Interviewer: The target is an anti-sigma factor antagonist from Cellulomonas: MPDVGGVGHTHPMDGRRGSQGRLDVHAEGPVLRVVLVGAVDLVVRERDAPALWRALEAPAVRDVEVDASGVTFLDSMGLSVLVRLARDAAERGVALRMAAVSPRVADLLEQTGVGDWMATLADAR

The starting minibinder is: MAKEFEENLKILANAILAADDPEGLAKEFAKYFKEKLYPKYSPEERKIFDKVLKELEELVEELKEANQ

Predicted complex (target, then binder):
Amino acid sequence: MPDVGGVGHTHPMDGRRGSQGRLDVHAEGPVLRVVLVGAVDLVVRERDAPALWRALEAPAVRDVEVDASGVTFLDSMGLSVLVRLARDAAERGVALRMAAVSPRVADLLEQTGVGDWMATLADAR
Amino acid sequence: MAKEFEENLKILANAILAADDPEGLAKEFAKYFKEKLYPKYSPEERKIFDKVLKELEELVEELKEANQ
């Protein structure tokens, strides 16, 4: 991951920031494809997630497929998006699937129990 | 390993605090953890979980008081 912390000096770059993250939403008939990339944080939640909430309201949506294979960083604000998505989809009778996850996301979902919790919501529908 | 586990639990705790119903979510996840995951935790992981859960519950209570 490239670092940006210098002011034009030739020195080792600080390794603390990744690429700007994003959340993209693609409606494909009854399938809403949600793609998460990079550092998924408060900026992504505030800027990008509103389109997701609006798209989920469309009556044609029957499935949500989440591709988080490109996620390099996921903090509490990013995780809150996934939690809300799972709850909102369950309330609307929409199937949710984590179609692909990066190793970081996989570890987080496992250690927090959110992955199994999502599956529990699907069973209760 | 232990630091990563605690960091991940705190990430979830803070995501719960950012939700519309932090108290309801905290109870739901605490029940889930105690029933499904806690029995599988090492003694060190149990200590960490107990600490993080206590901190979450205190913050949930503070939010309830601030919203009165």

Designer: Every structure and outcome here is a computed prediction, not a laboratory measurement.

Interviewer: How do the binder substitutions L9->H and I11->S look for binding?

Designer: Poor; predicted binding deteriorates, so the start remains the parent. In helix 1, H9 gains a hydrogen bond to the backbone of target Q111. However, S11 loses isoleucine's packing against target S76 and L108 and its backbone hydrogen bond to S76, which may outweigh that gain.

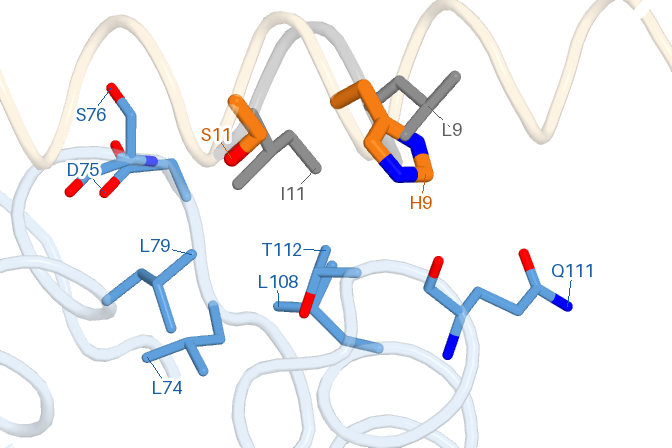
I11->S and L9->H near target S76, L108 and Q111, with old side chains gray, new ones orange and target residues blue. Dashes in these pictures mark polar contacts in a single prediction; the text follows the consensus of the predictions, so the two can differ.

Interviewer: If we introduce L12->H and E28->V, should we expect improvement?

Designer: No, expect a steep decline. Binder L12 lightly contacts target L79, T112 and V114, while E28 grazes target W117 and L121. The variant cannot be placed reliably, so contacts offer no explanation, though polar histidine may suit that largely nonpolar patch poorly.

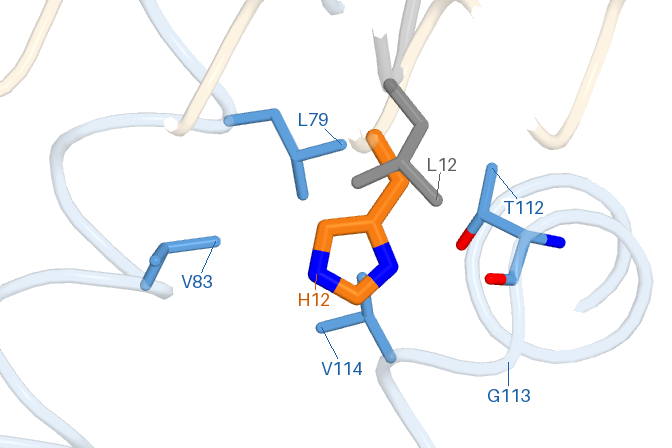
L12->H with target L79, T112 and V114.

Interviewer: Characterise the effect of Y32->H on binding.

Designer: Very favourable: predicted binding improves greatly, and this becomes the parent. In helix 2, tyrosine simply rests against target D116. Histidine keeps that contact, hydrogen-bonds to D116 and also meets target W117. Its smaller ring probably positions a donor well for the carboxylate.

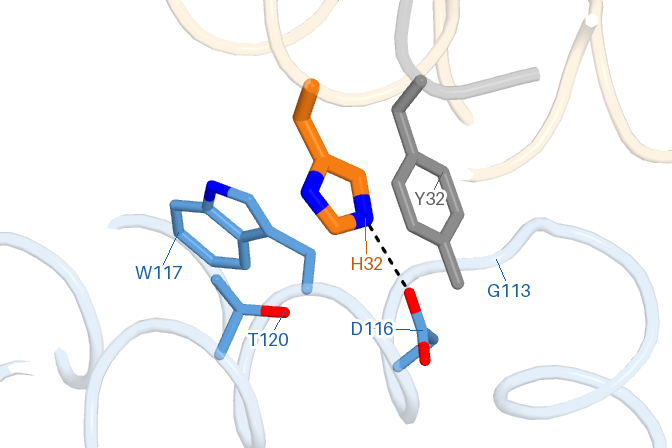
Y32->H with target D116 and W117.

Interviewer: Would N14->M and H32->S be expected to weaken binding relative to the parent?

Designer: Yes, weaker binding is predicted. Binder position 14 skims target S76 and M77 either way. S32 loses the hydrogen bond and packing with target D116, plausibly because serine is too short. Binder I11 also loses its backbone bond to target S76.

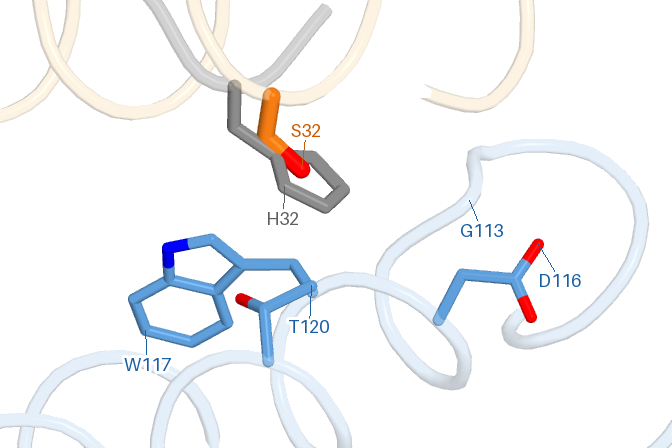
H32->S with target D116, W117 and T120.

Interviewer: How do A15->Y and E28->F look?

Designer: Poor; modelled binding worsens. Binder A15 nestles against target S76, L79 and S80. Tyrosine trades S76 for target V83, and neighbouring helix 1 contacts rearrange, suggesting crowding. F28 still meets target W117 but cannot keep glutamate's salt bridge to target R87. Either substitution could be responsible.

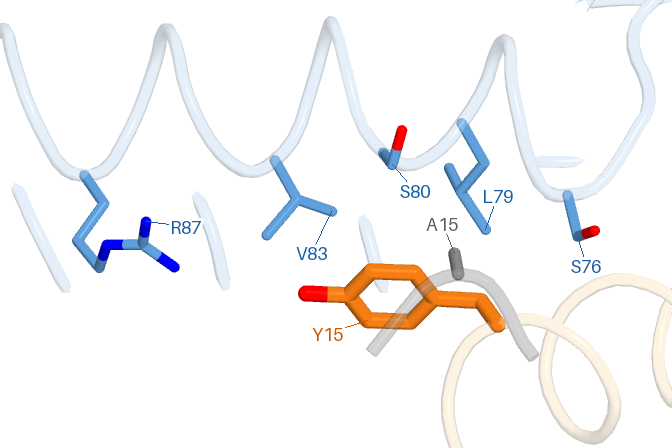
A15->Y with target S76, L79, S80 and V83.

Interviewer: Should we expect N8->S with L25->M to improve the binder?

Designer: No, expect no meaningful change, so the parent stays. S8 keeps contact with target Q111 but loses asparagine's hydrogen bond. M25 preserves leucine's packing against target V83 and R87 and reaches W117. The effects may be small, or may cancel.

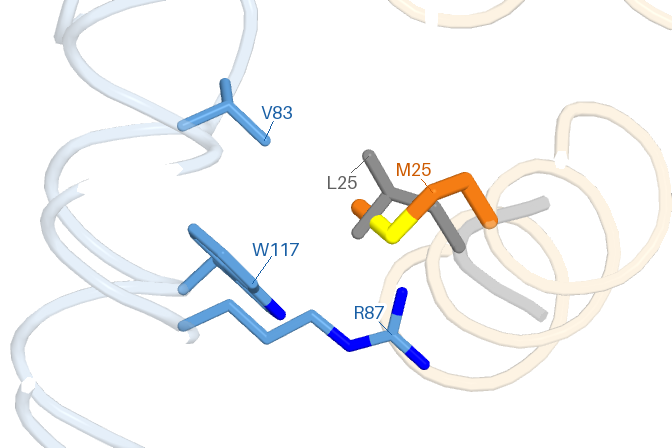
L25->M with target V83, R87 and W117.

Interviewer: Characterise the effect of K10->A with L25->Y.

Designer: Unfavourable: predicted binding suffers. Binder position 10 only brushes target S76 before and after, and Y25 lies against target V83 and R87 as leucine does. These contacts don't explain the decline.

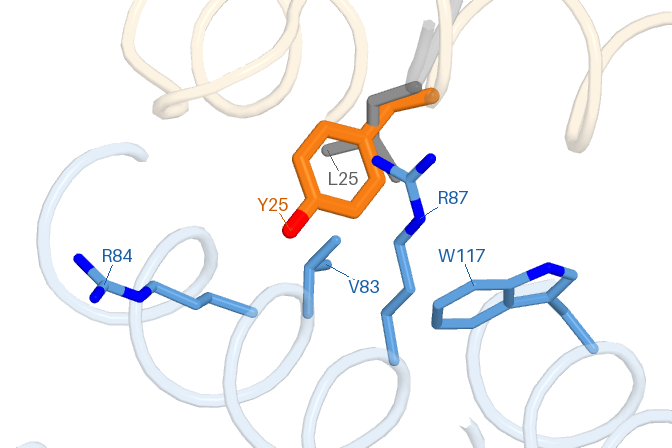
L25->Y with target V83 and R87.

Interviewer: Would the F29->L design be expected to bind less well than the parent?

Designer: No, comparable binding is predicted, and the parent is retained. In helix 2, phenylalanine contacts target V83, V114 and W117, while the smaller leucine keeps only W117. Binder F33 settles against target T112, perhaps compensating.

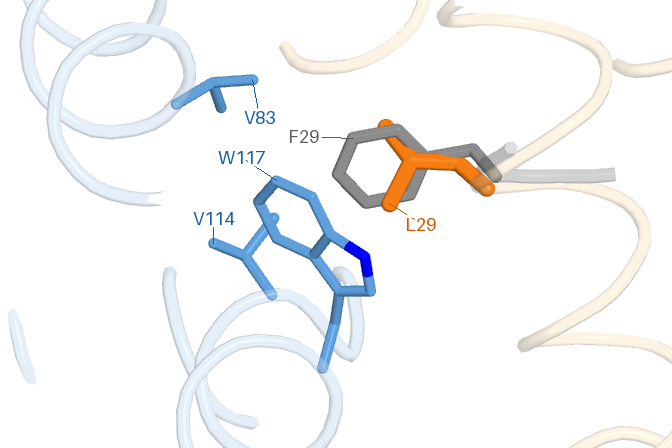
F29->L with target V83, V114 and W117.

Interviewer: How does A15->K look for binding?

Designer: Very poor; predicted binding deteriorates sharply, and no dependable bound arrangement emerges. Alanine sits close against target S76, L79 and S80, so I infer that a long, charged side chain is hard to accommodate there.

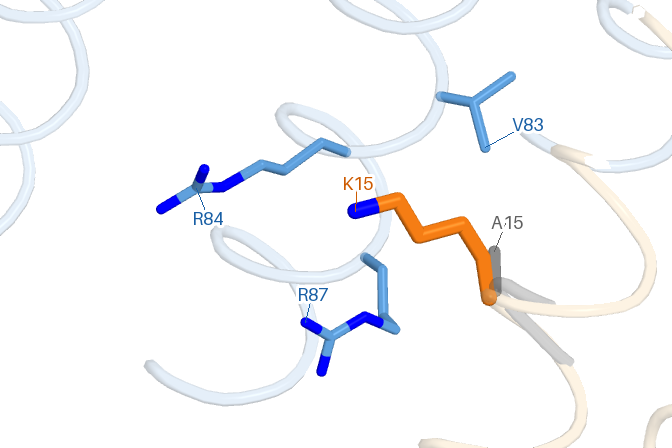
A15->K with target V83, R84 and R87, the old binder overlaid on the new pose.

Interviewer: If we introduce M1->S and A18->S, should we expect improvement?

Designer: Yes, improvement is expected, and both pass into the parent. Binder position 1 makes no lasting target contact either way. In helix 1, A18 touches target M77 and hydrogen-bonds to target R45 through its backbone. Serine keeps the M77 contact and offers R45 its hydroxyl. That is a plausible cause, though neither substitution appears alone.

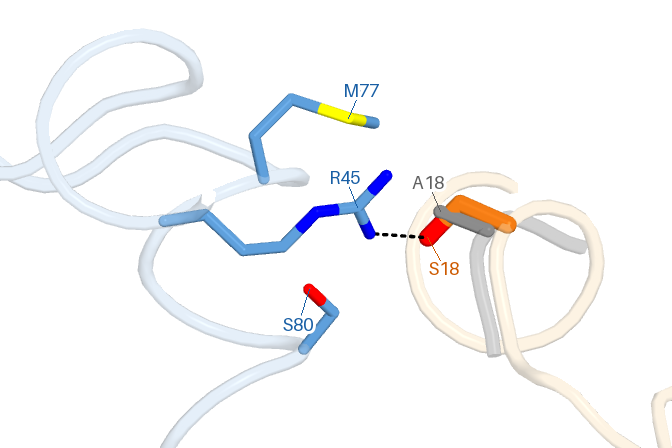
A18->S with target R45 and M77.

Interviewer: Characterise the effect of A15->I with S18->N.

Designer: Strongly unfavourable: computed binding suffers badly. I15 keeps alanine's contacts and adds target V83, but N18 loses target R45 and M77. Binder I11 also parts from target L108, and binder L12 and F29 from target V114. The branched isoleucine may wedge the surfaces apart, though asparagine could share the blame.

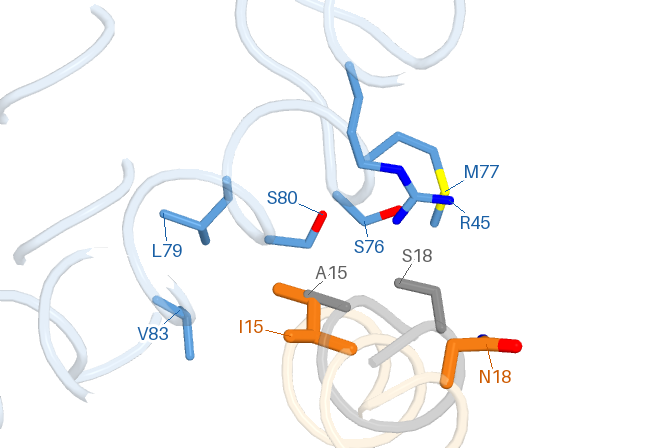
A15->I and S18->N with target R45, M77, L79 and V83.

Interviewer: Would S18->D and L37->A be expected to weaken binding?

Designer: Yes, weaker binding is predicted. D18 replaces serine's hydrogen bond to target R45 with a salt bridge and still touches M77. A37 loses leucine's faint contact with target G113 and D116. That loss may matter, or the bridge may not repay the cost of stripping water from a charge.

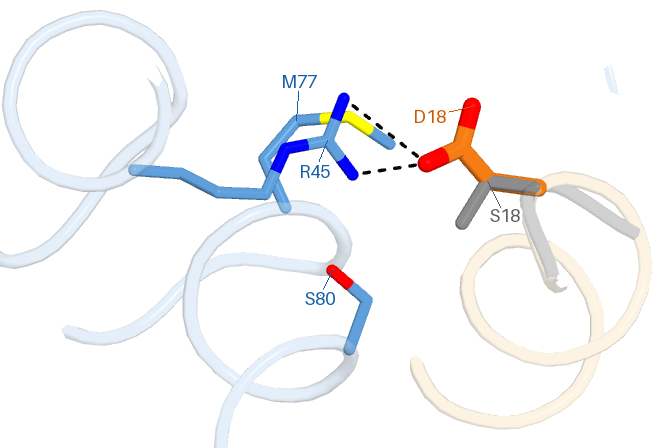
S18->D with target R45 and M77, the old binder overlaid on the new pose.

Interviewer: How do N14->H and L25->S look?

Designer: Very poor; modelled binding falls steeply. Binder position 14 stays marginal, near target S76. S25 hydrogen-bonds to target R87 but gives up leucine's packing against V83 and R87. Losing that nonpolar cover seems the likelier cause, despite a new contact between binder D20 and target R84.

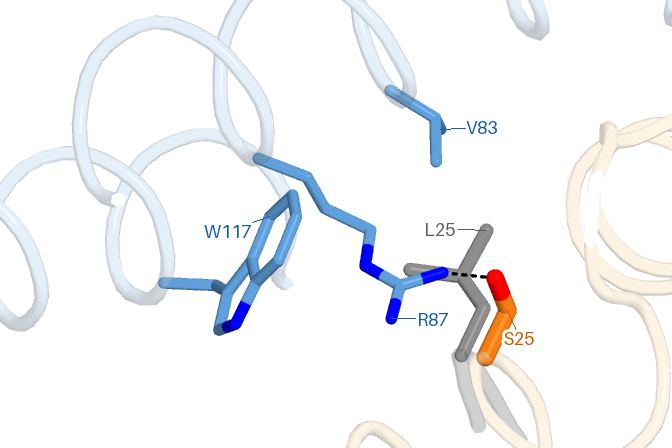
L25->S with target V83 and R87.

Interviewer: Should we expect improvement from I11->Q and L37->F?

Designer: No, expect a decline. Q11 retains isoleucine's contacts with target S76 and L108 and adds hydrogen bonding to the target backbone at L74 and D75. F37 sits more firmly than leucine against target G113 and D116. The added contacts don't explain the result, although burying a polar amide can be costly.

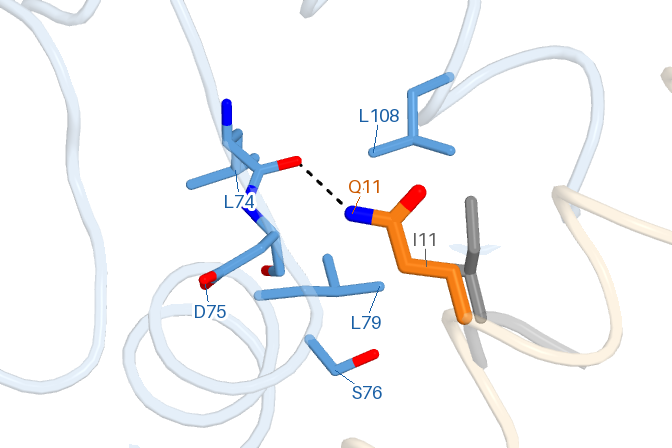
I11->Q with target L74, D75, S76 and L108.

Interviewer: Characterise the effect of F29->L with F33->M.

Designer: Favourable: predicted binding improves, giving a new parent. L29 again keeps only target W117, and M33 grazes target T112 much as phenylalanine does. Binder H32 gains contact with target T120 and binder L37 with target G113, while binder N8 loses packing against target Q111. Since F29->L alone is neutral in an earlier parent, M33 or the combination may help helix 2 settle.

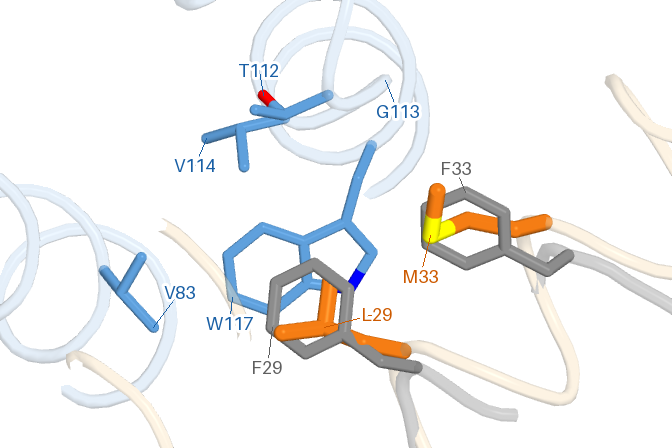
F29->L and F33->M with target T112, V114 and W117.

Interviewer: Would the design with L9->K and I11->L be expected to bind less well than the parent?

Designer: Yes, weaker binding is predicted. K9 turns a glancing contact into a hydrogen bond with the backbone of target T112. L11 still meets target S76, L79 and L108 but loses the backbone bond to S76. Hydrogen bonds from binder N8 to target Q111 and binder E28 to target W117 also disappear, suggesting a shifted fit.

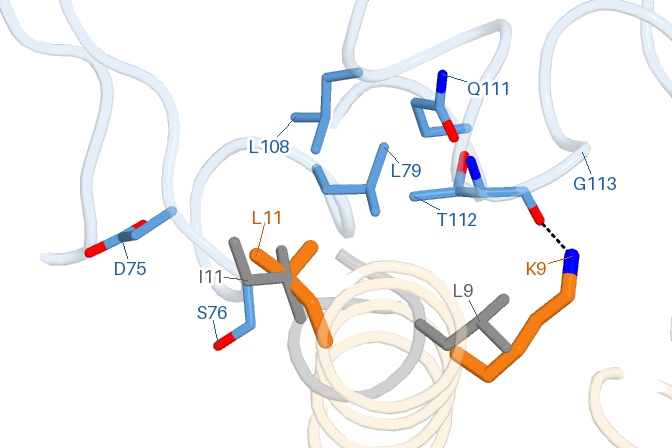
I11->L and L9->K with target S76, L108 and T112.

Interviewer: Which design ranks best overall?

Designer: The one carrying M1->S, A18->S, F29->L, Y32->H and F33->M, predicted to bind far better than the start, with a confidently modelled interface: SAKEFEENLKILANAILSADDPEGLAKELAKHMKEKLYPKYSPEERKIFDKVLKELEELVEELKEANQ

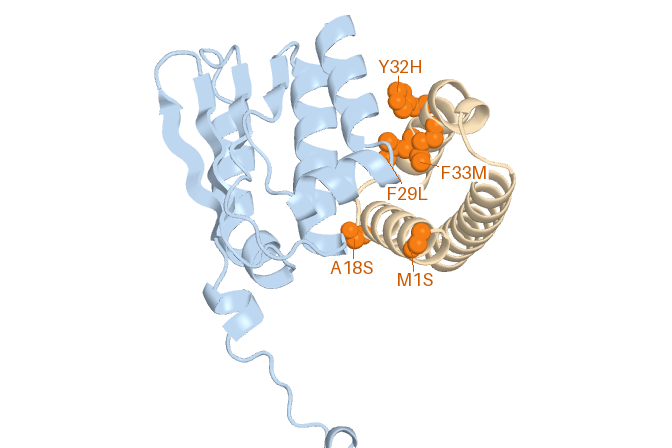
The whole final complex, target pale blue and binder pale orange, with side chains that differ from the start as orange spheres.

Interviewer: What does this target want from a binder?

Designer: In helix 1, the predictions favour nonpolar I11 and L12 against the target patch around L79, L108 and V114, a small alanine at 15, and serine at 18 beside target R45 and M77. Binder N8 bonds to target Q111 but appears replaceable.

In helix 2, the clearest preference is histidine at 32, bonding to target D116 and lying against W117. Position 25 suits leucine or methionine against target V83 and R87. Binder E28 pairs with target R87, and L29, favoured together with M33, rests against target W117.

The predictions argue against bulk at binder position 15, polar replacements at 11, 12 or 25, and serine at 32, although most of that evidence comes from paired substitutions. They favour preserving a close fit, since several designs gain a hydrogen bond or salt bridge and still rank below their parent.